# Side-chain substitutions in a nanobody against Takifugu cystatin-B

Cystatin-B, or stefin-B, is a small inhibitor of cysteine proteases, and the target here was the version from the pufferfish Takifugu. The site comprised one face of a helix, the neighbouring strands and nearby loops.

Target sequence: METATVCVCGGWSDTMKATEEIQAKCDQLKHVIEAAEKKAFKVFKAVAYRDQIVCGTNYIVKIFVGQDLFFHVMFVETPSADGWLLLTSVIQKKDEDPLVPV

Starting nanobody: QVQLVESGGGLVQPGGSLRLSCAASGFTFGDTSMSWVRQAPGEGFEWVSSIDKDGTVEDGDSAKGRFTTSRDDAKNTLYLQMSNLQPEDTGVYYCATVERYGKVIAVTSWGQGTQVTVSS

All structures and binding outcomes described here were computed, and none was measured. Residues are numbered sequentially along each chain, without an antibody numbering scheme.

In the starting model, the binder's CDR3 lay along a target strand, with K103, I105 and V107 forming backbone hydrogen bonds to target L85 and L87. Each round was built on the best design so far and compared with it.

## Round 1: V107L

Binder V107 touched target L86 and hydrogen-bonded through its backbone to L87. With leucine there, predicted binding was much weaker, and valine stayed. The complex could not be modelled reliably. Valine's short, beta-branched side chain favours strands, and the longer leucine may have crowded this pairing.

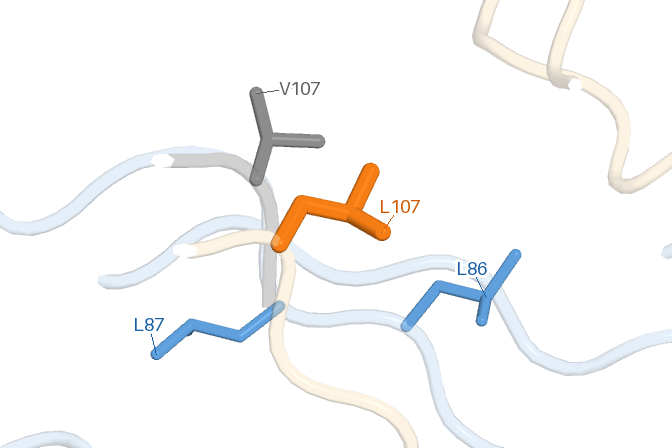
V107L is shown near target L86 and L87, with the old side chain gray, the new one orange and target residues blue. Here and below, any dashes link polar atoms that lie close in one sampled model; a bond that most other predictions lack is treated as absent in the text.

## Round 2: A106Y

Binder A106 touched only target L87. Tyrosine was predicted to strengthen binding and was carried forward. It kept that contact and reached V32 and A36 on the target helix, suggesting that the ring covered a nonpolar patch beyond alanine's reach.

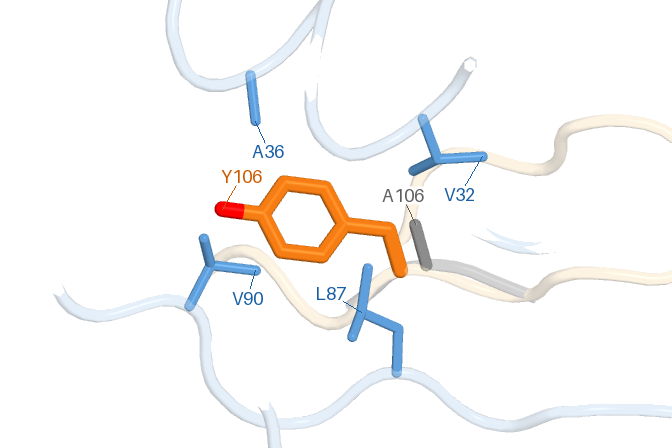
A106Y is shown with target V32, A36, L87 and V90.

## Round 3: Y101E

Binder Y101 rested against target V32. Glutamate made predicted binding much weaker and was discarded. No dependable arrangement of the complex emerged, but a charged carboxylate is plausibly a poor replacement for a ring covering a hydrophobic residue.

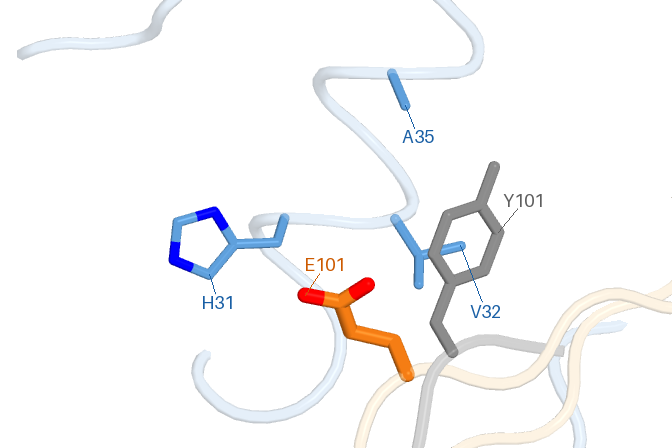
Y101E is shown with target H31, V32 and A35.

## Round 4: I105L

Binder I105 lay against target W84 and L86, its backbone bonded to L85 and L87. Leucine left predicted binding about the same, so isoleucine remained. All these contacts persisted, as might be expected of an equally large aliphatic side chain.

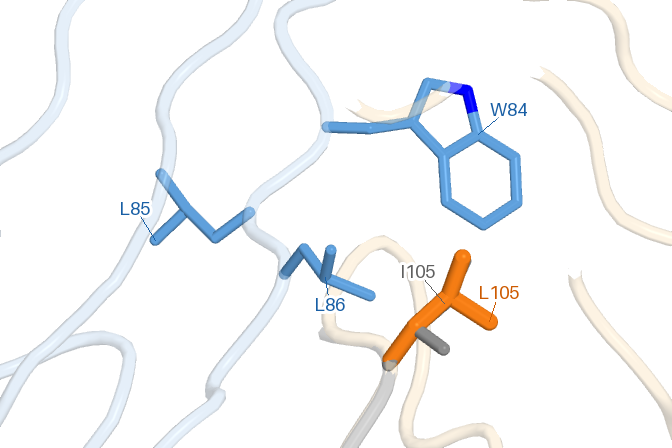
I105L is shown with target W84, L85 and L86.

## Round 5: V104Y+I105Y

Binder V104 touched target L29, V32 and L85, while I105 touched W84 and L86. The two tyrosines were predicted to weaken binding greatly, and neither was kept. The binder's placement became uncertain. Bulky rings may have obstructed strand pairing, though their separate effects were not resolved.

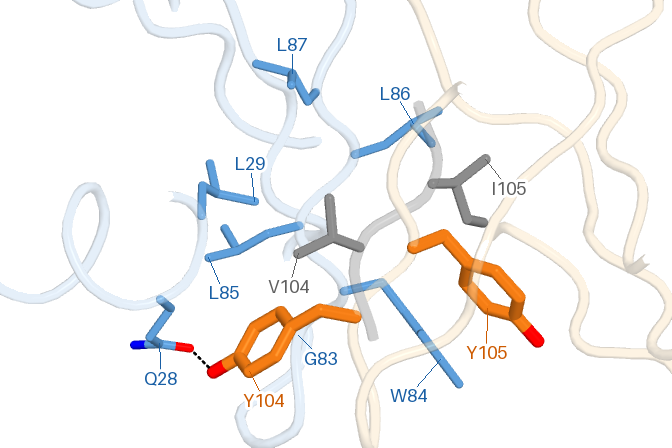
V104Y+I105Y is shown with target Q28, L29 and G83 through L87.

## Round 6: V104L+V107M

Binder V104 sat against target L29, V32 and L85, and V107 against L86 and T88. Predicted binding was far weaker for the pair, which was dropped. No reliable model resulted. Both substitutions lengthened a valine while remaining nonpolar, hinting at a problem of shape, but neither could be blamed alone.

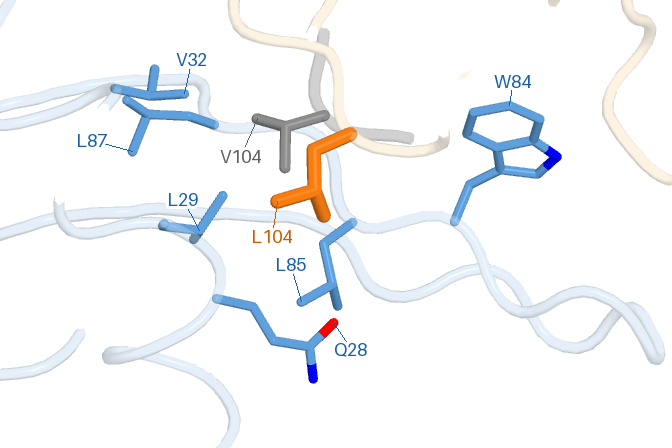
V104L is shown with target Q28, L29, V32, W84, L85 and L87.

## Round 7: R100L

Binder R100 touched target W84. Leucine gave stronger predicted binding and joined A106Y in the best design so far. The new residue made no persistent target contact. Elsewhere, binder K103 met target G83, and binder D61 came close to the similarly charged target D82. These contacts do not readily explain the gain.

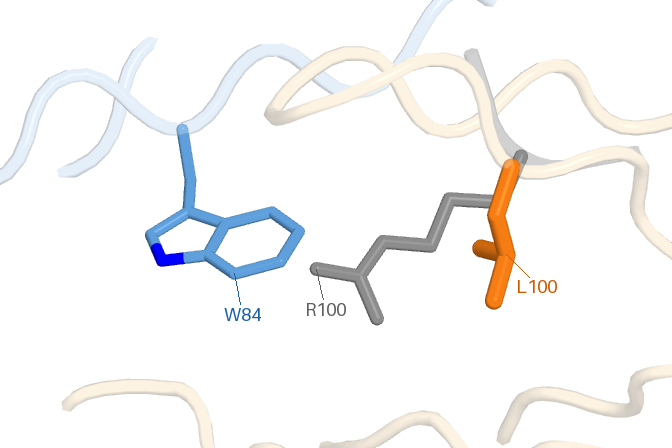
R100L is shown with target W84.

## Round 8: Y101H+Y106V

Binder Y101 touched target V32, and Y106 spanned V32, A36 and L87. Together the substitutions were predicted to weaken binding, so both tyrosines stayed. H101 still met V32, but V106 did not reach A36, and binder V104 lost its contact with V32. Reduced coverage of the helix was a likely cause, though it could not be assigned to one substitution.

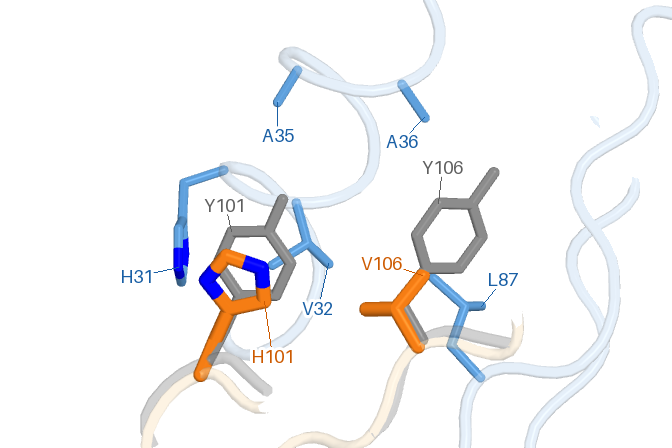
Y101H+Y106V is shown with target H31, V32, A35, A36 and L87.

## Round 9: Y106F

Binder Y106 covered target V32, A36 and L87. Predicted binding was essentially unchanged with phenylalanine, and tyrosine was retained. The ring touched the same residues, suggesting that the hydroxyl contributed little.

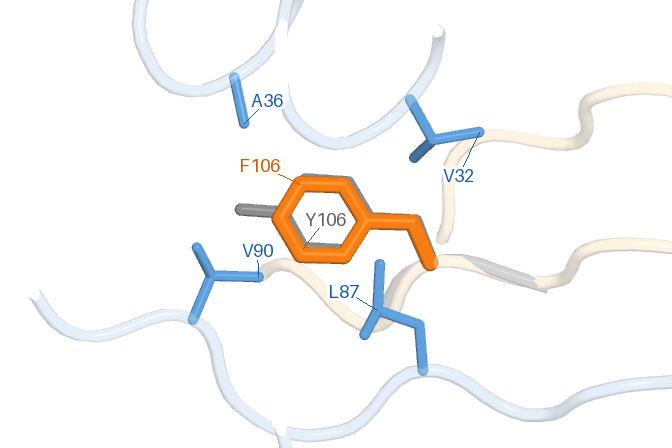
Y106F is shown with target V32, A36, L87 and V90.

## Round 10: V107E

Binder V107 adjoined target L86, with its backbone bonded to L87. Glutamate was predicted to weaken binding sharply and was rejected. The model gave no trustworthy contacts. Like the leucine and methionine tried here, glutamate is longer than valine, and placing a charge beside L86 probably carried a further cost.

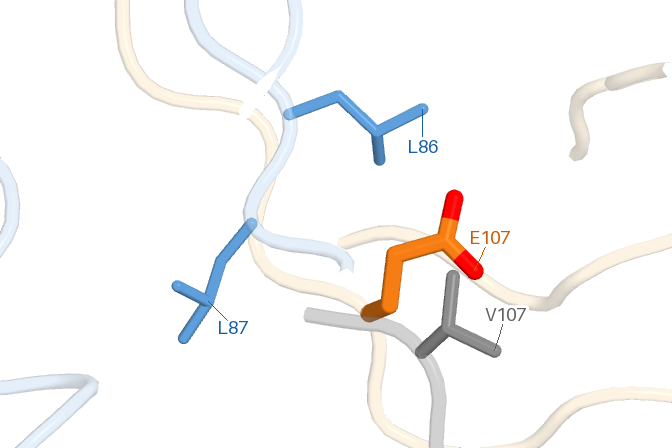
V107E is shown with target L86 and L87.

## Round 11: I105V

Binder I105 contacted target W84 and L86. Shortening it to valine made little difference to predicted binding, and isoleucine stayed. Both contacts and the backbone bonds survived, so a slightly smaller aliphatic group apparently sufficed.

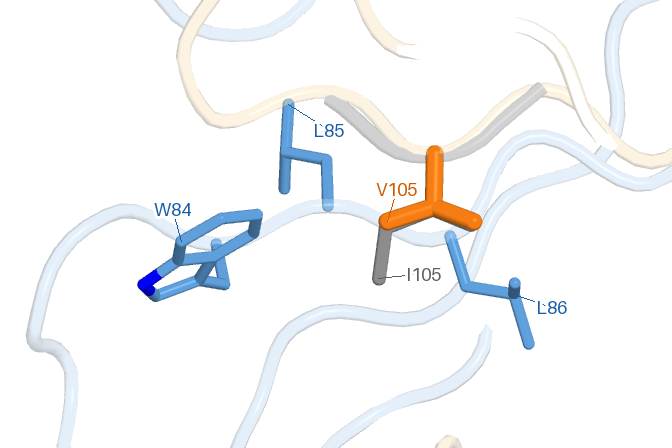
I105V is shown with target W84, L85 and L86.

## Round 12: I105S

Serine next replaced binder I105, the neighbour of target W84 and L86. Predicted binding was much weaker, and the substitution was discarded. The complex had no well-defined arrangement. Small, polar serine probably lacked the nonpolar surface that isoleucine, leucine and valine all supplied.

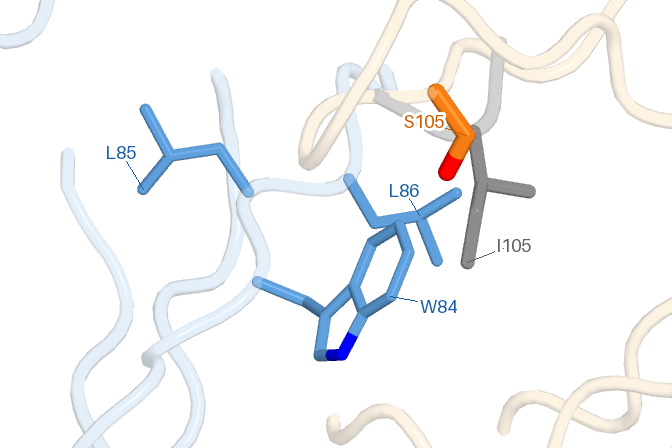
I105S is shown with target W84, L85 and L86.

## Round 13: Y101W+Y106F

Binder Y101 touched target V32, and Y106 touched V32, A36 and L87. The pair was predicted to strengthen binding, and both were carried forward. F106 kept the tyrosine's contacts, while W101 spread across target H31, V32 and A35. Because Y106F alone had been neutral on the same background, tryptophan's broader coverage of the helix was the likely source of the gain.

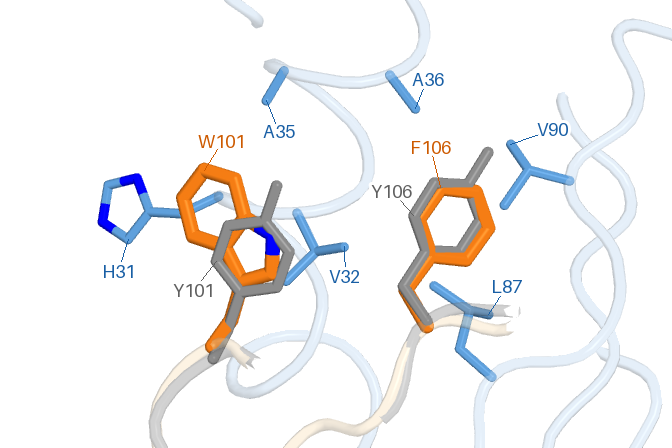
Y101W+Y106F is shown with target H31, V32, A35, A36, L87 and V90.

## Round 14: I105F

Binder I105 still bridged target W84 and L86. With phenylalanine, predicted binding was far weaker, so isoleucine remained. The backbone bonds and the W84 contact held, but the L86 contact disappeared, as did that between binder V104 and target V32. The rigid ring seemed to fit poorly and shift its surroundings, showing that hydrophobicity alone was probably insufficient.

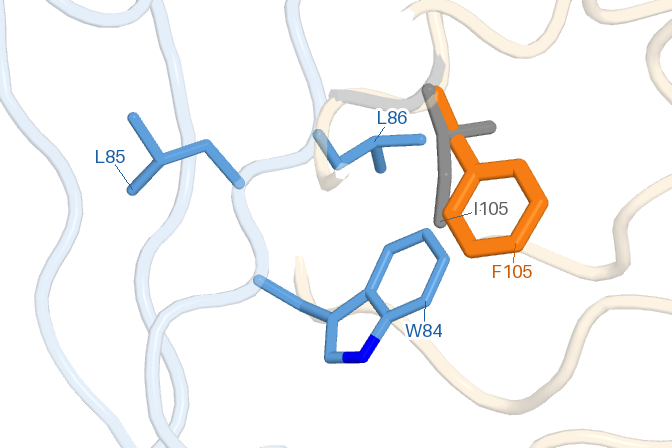
I105F is shown with target W84, L85 and L86.

## Round 15: V104W

Binder V104 nestled against target L29 and V32. Tryptophan was predicted to weaken binding severely and was not kept. The binder could not be placed with confidence. Limited room between helix and strand would account for this, and would fit the paired substitutions that put tyrosine or leucine here.

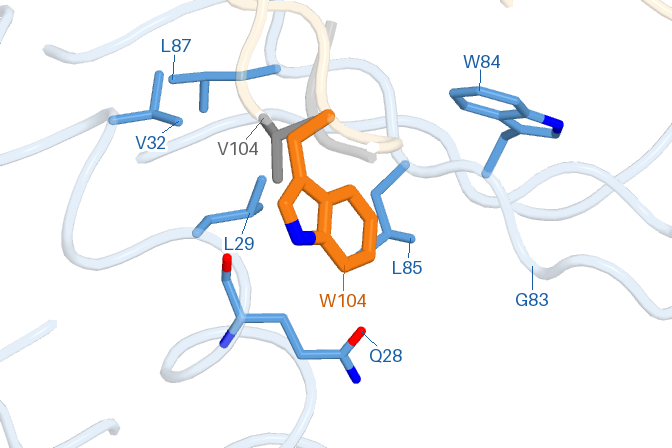
V104W is shown with target Q28, L29, V32, G83, W84, L85 and L87.

## Round 16: K103W

Binder K103 touched target G83 and W84, hydrogen-bonded to the backbone of D82, and paired with L85. Tryptophan gave weaker predicted binding, and lysine stayed. The ring met D82 and W84, and the L85 pairing persisted, but the D82 hydrogen bond and the G83 contact were lost. A flexible hydrogen-bond donor probably suited this loop better.

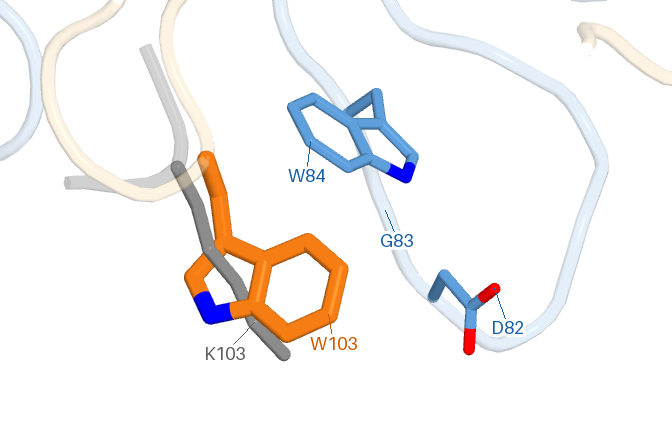
K103W is shown with target D82, G83 and W84.

## The final design and what the target favours

The best design overall came from round 13 and carried R100L+Y101W+A106F. Its predicted binding was much stronger than that of the starting nanobody, and its interface was modelled with moderate confidence.

Final nanobody: QVQLVESGGGLVQPGGSLRLSCAASGFTFGDTSMSWVRQAPGEGFEWVSSIDKDGTVEDGDSAKGRFTTSRDDAKNTLYLQMSNLQPEDTGVYYCATVELWGKVIFVTSWGQGTQVTVSS

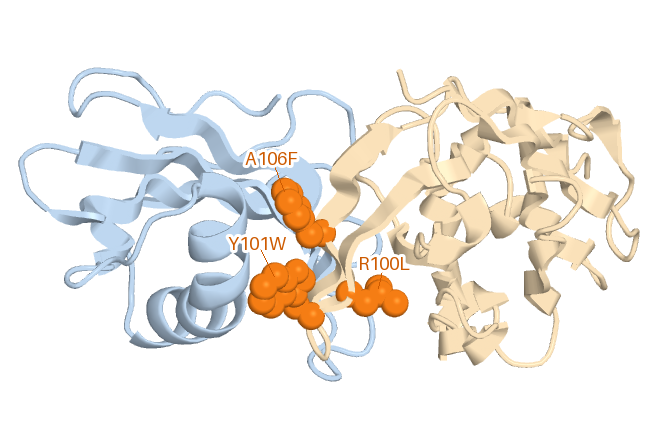
The final complex is shown with the target pale blue, the binder pale orange and side chains that differ from the start as orange spheres.

The predictions favour a CDR3 whose backbone pairs with target L85 and L87 through binder positions 103, 105 and 107. Along this strand they favour compact aliphatic side chains: valine at 104 and 107, and isoleucine, leucine or valine at 105, against target W84 and L86. Large rings are favoured toward the helix, with tryptophan at 101 over target H31, V32 and A35, and phenylalanine or tyrosine at 106 over V32, A36 and L87.

Lysine is preferred to tryptophan at 103, and leucine to arginine at 100, the latter for unclear reasons. Binder framework residues V37, W47 and W110 also met the target but were never varied. The predictions argue against enlarging 104 or 107, placing serine or an aromatic ring at 105, and introducing glutamate at 101 or 107.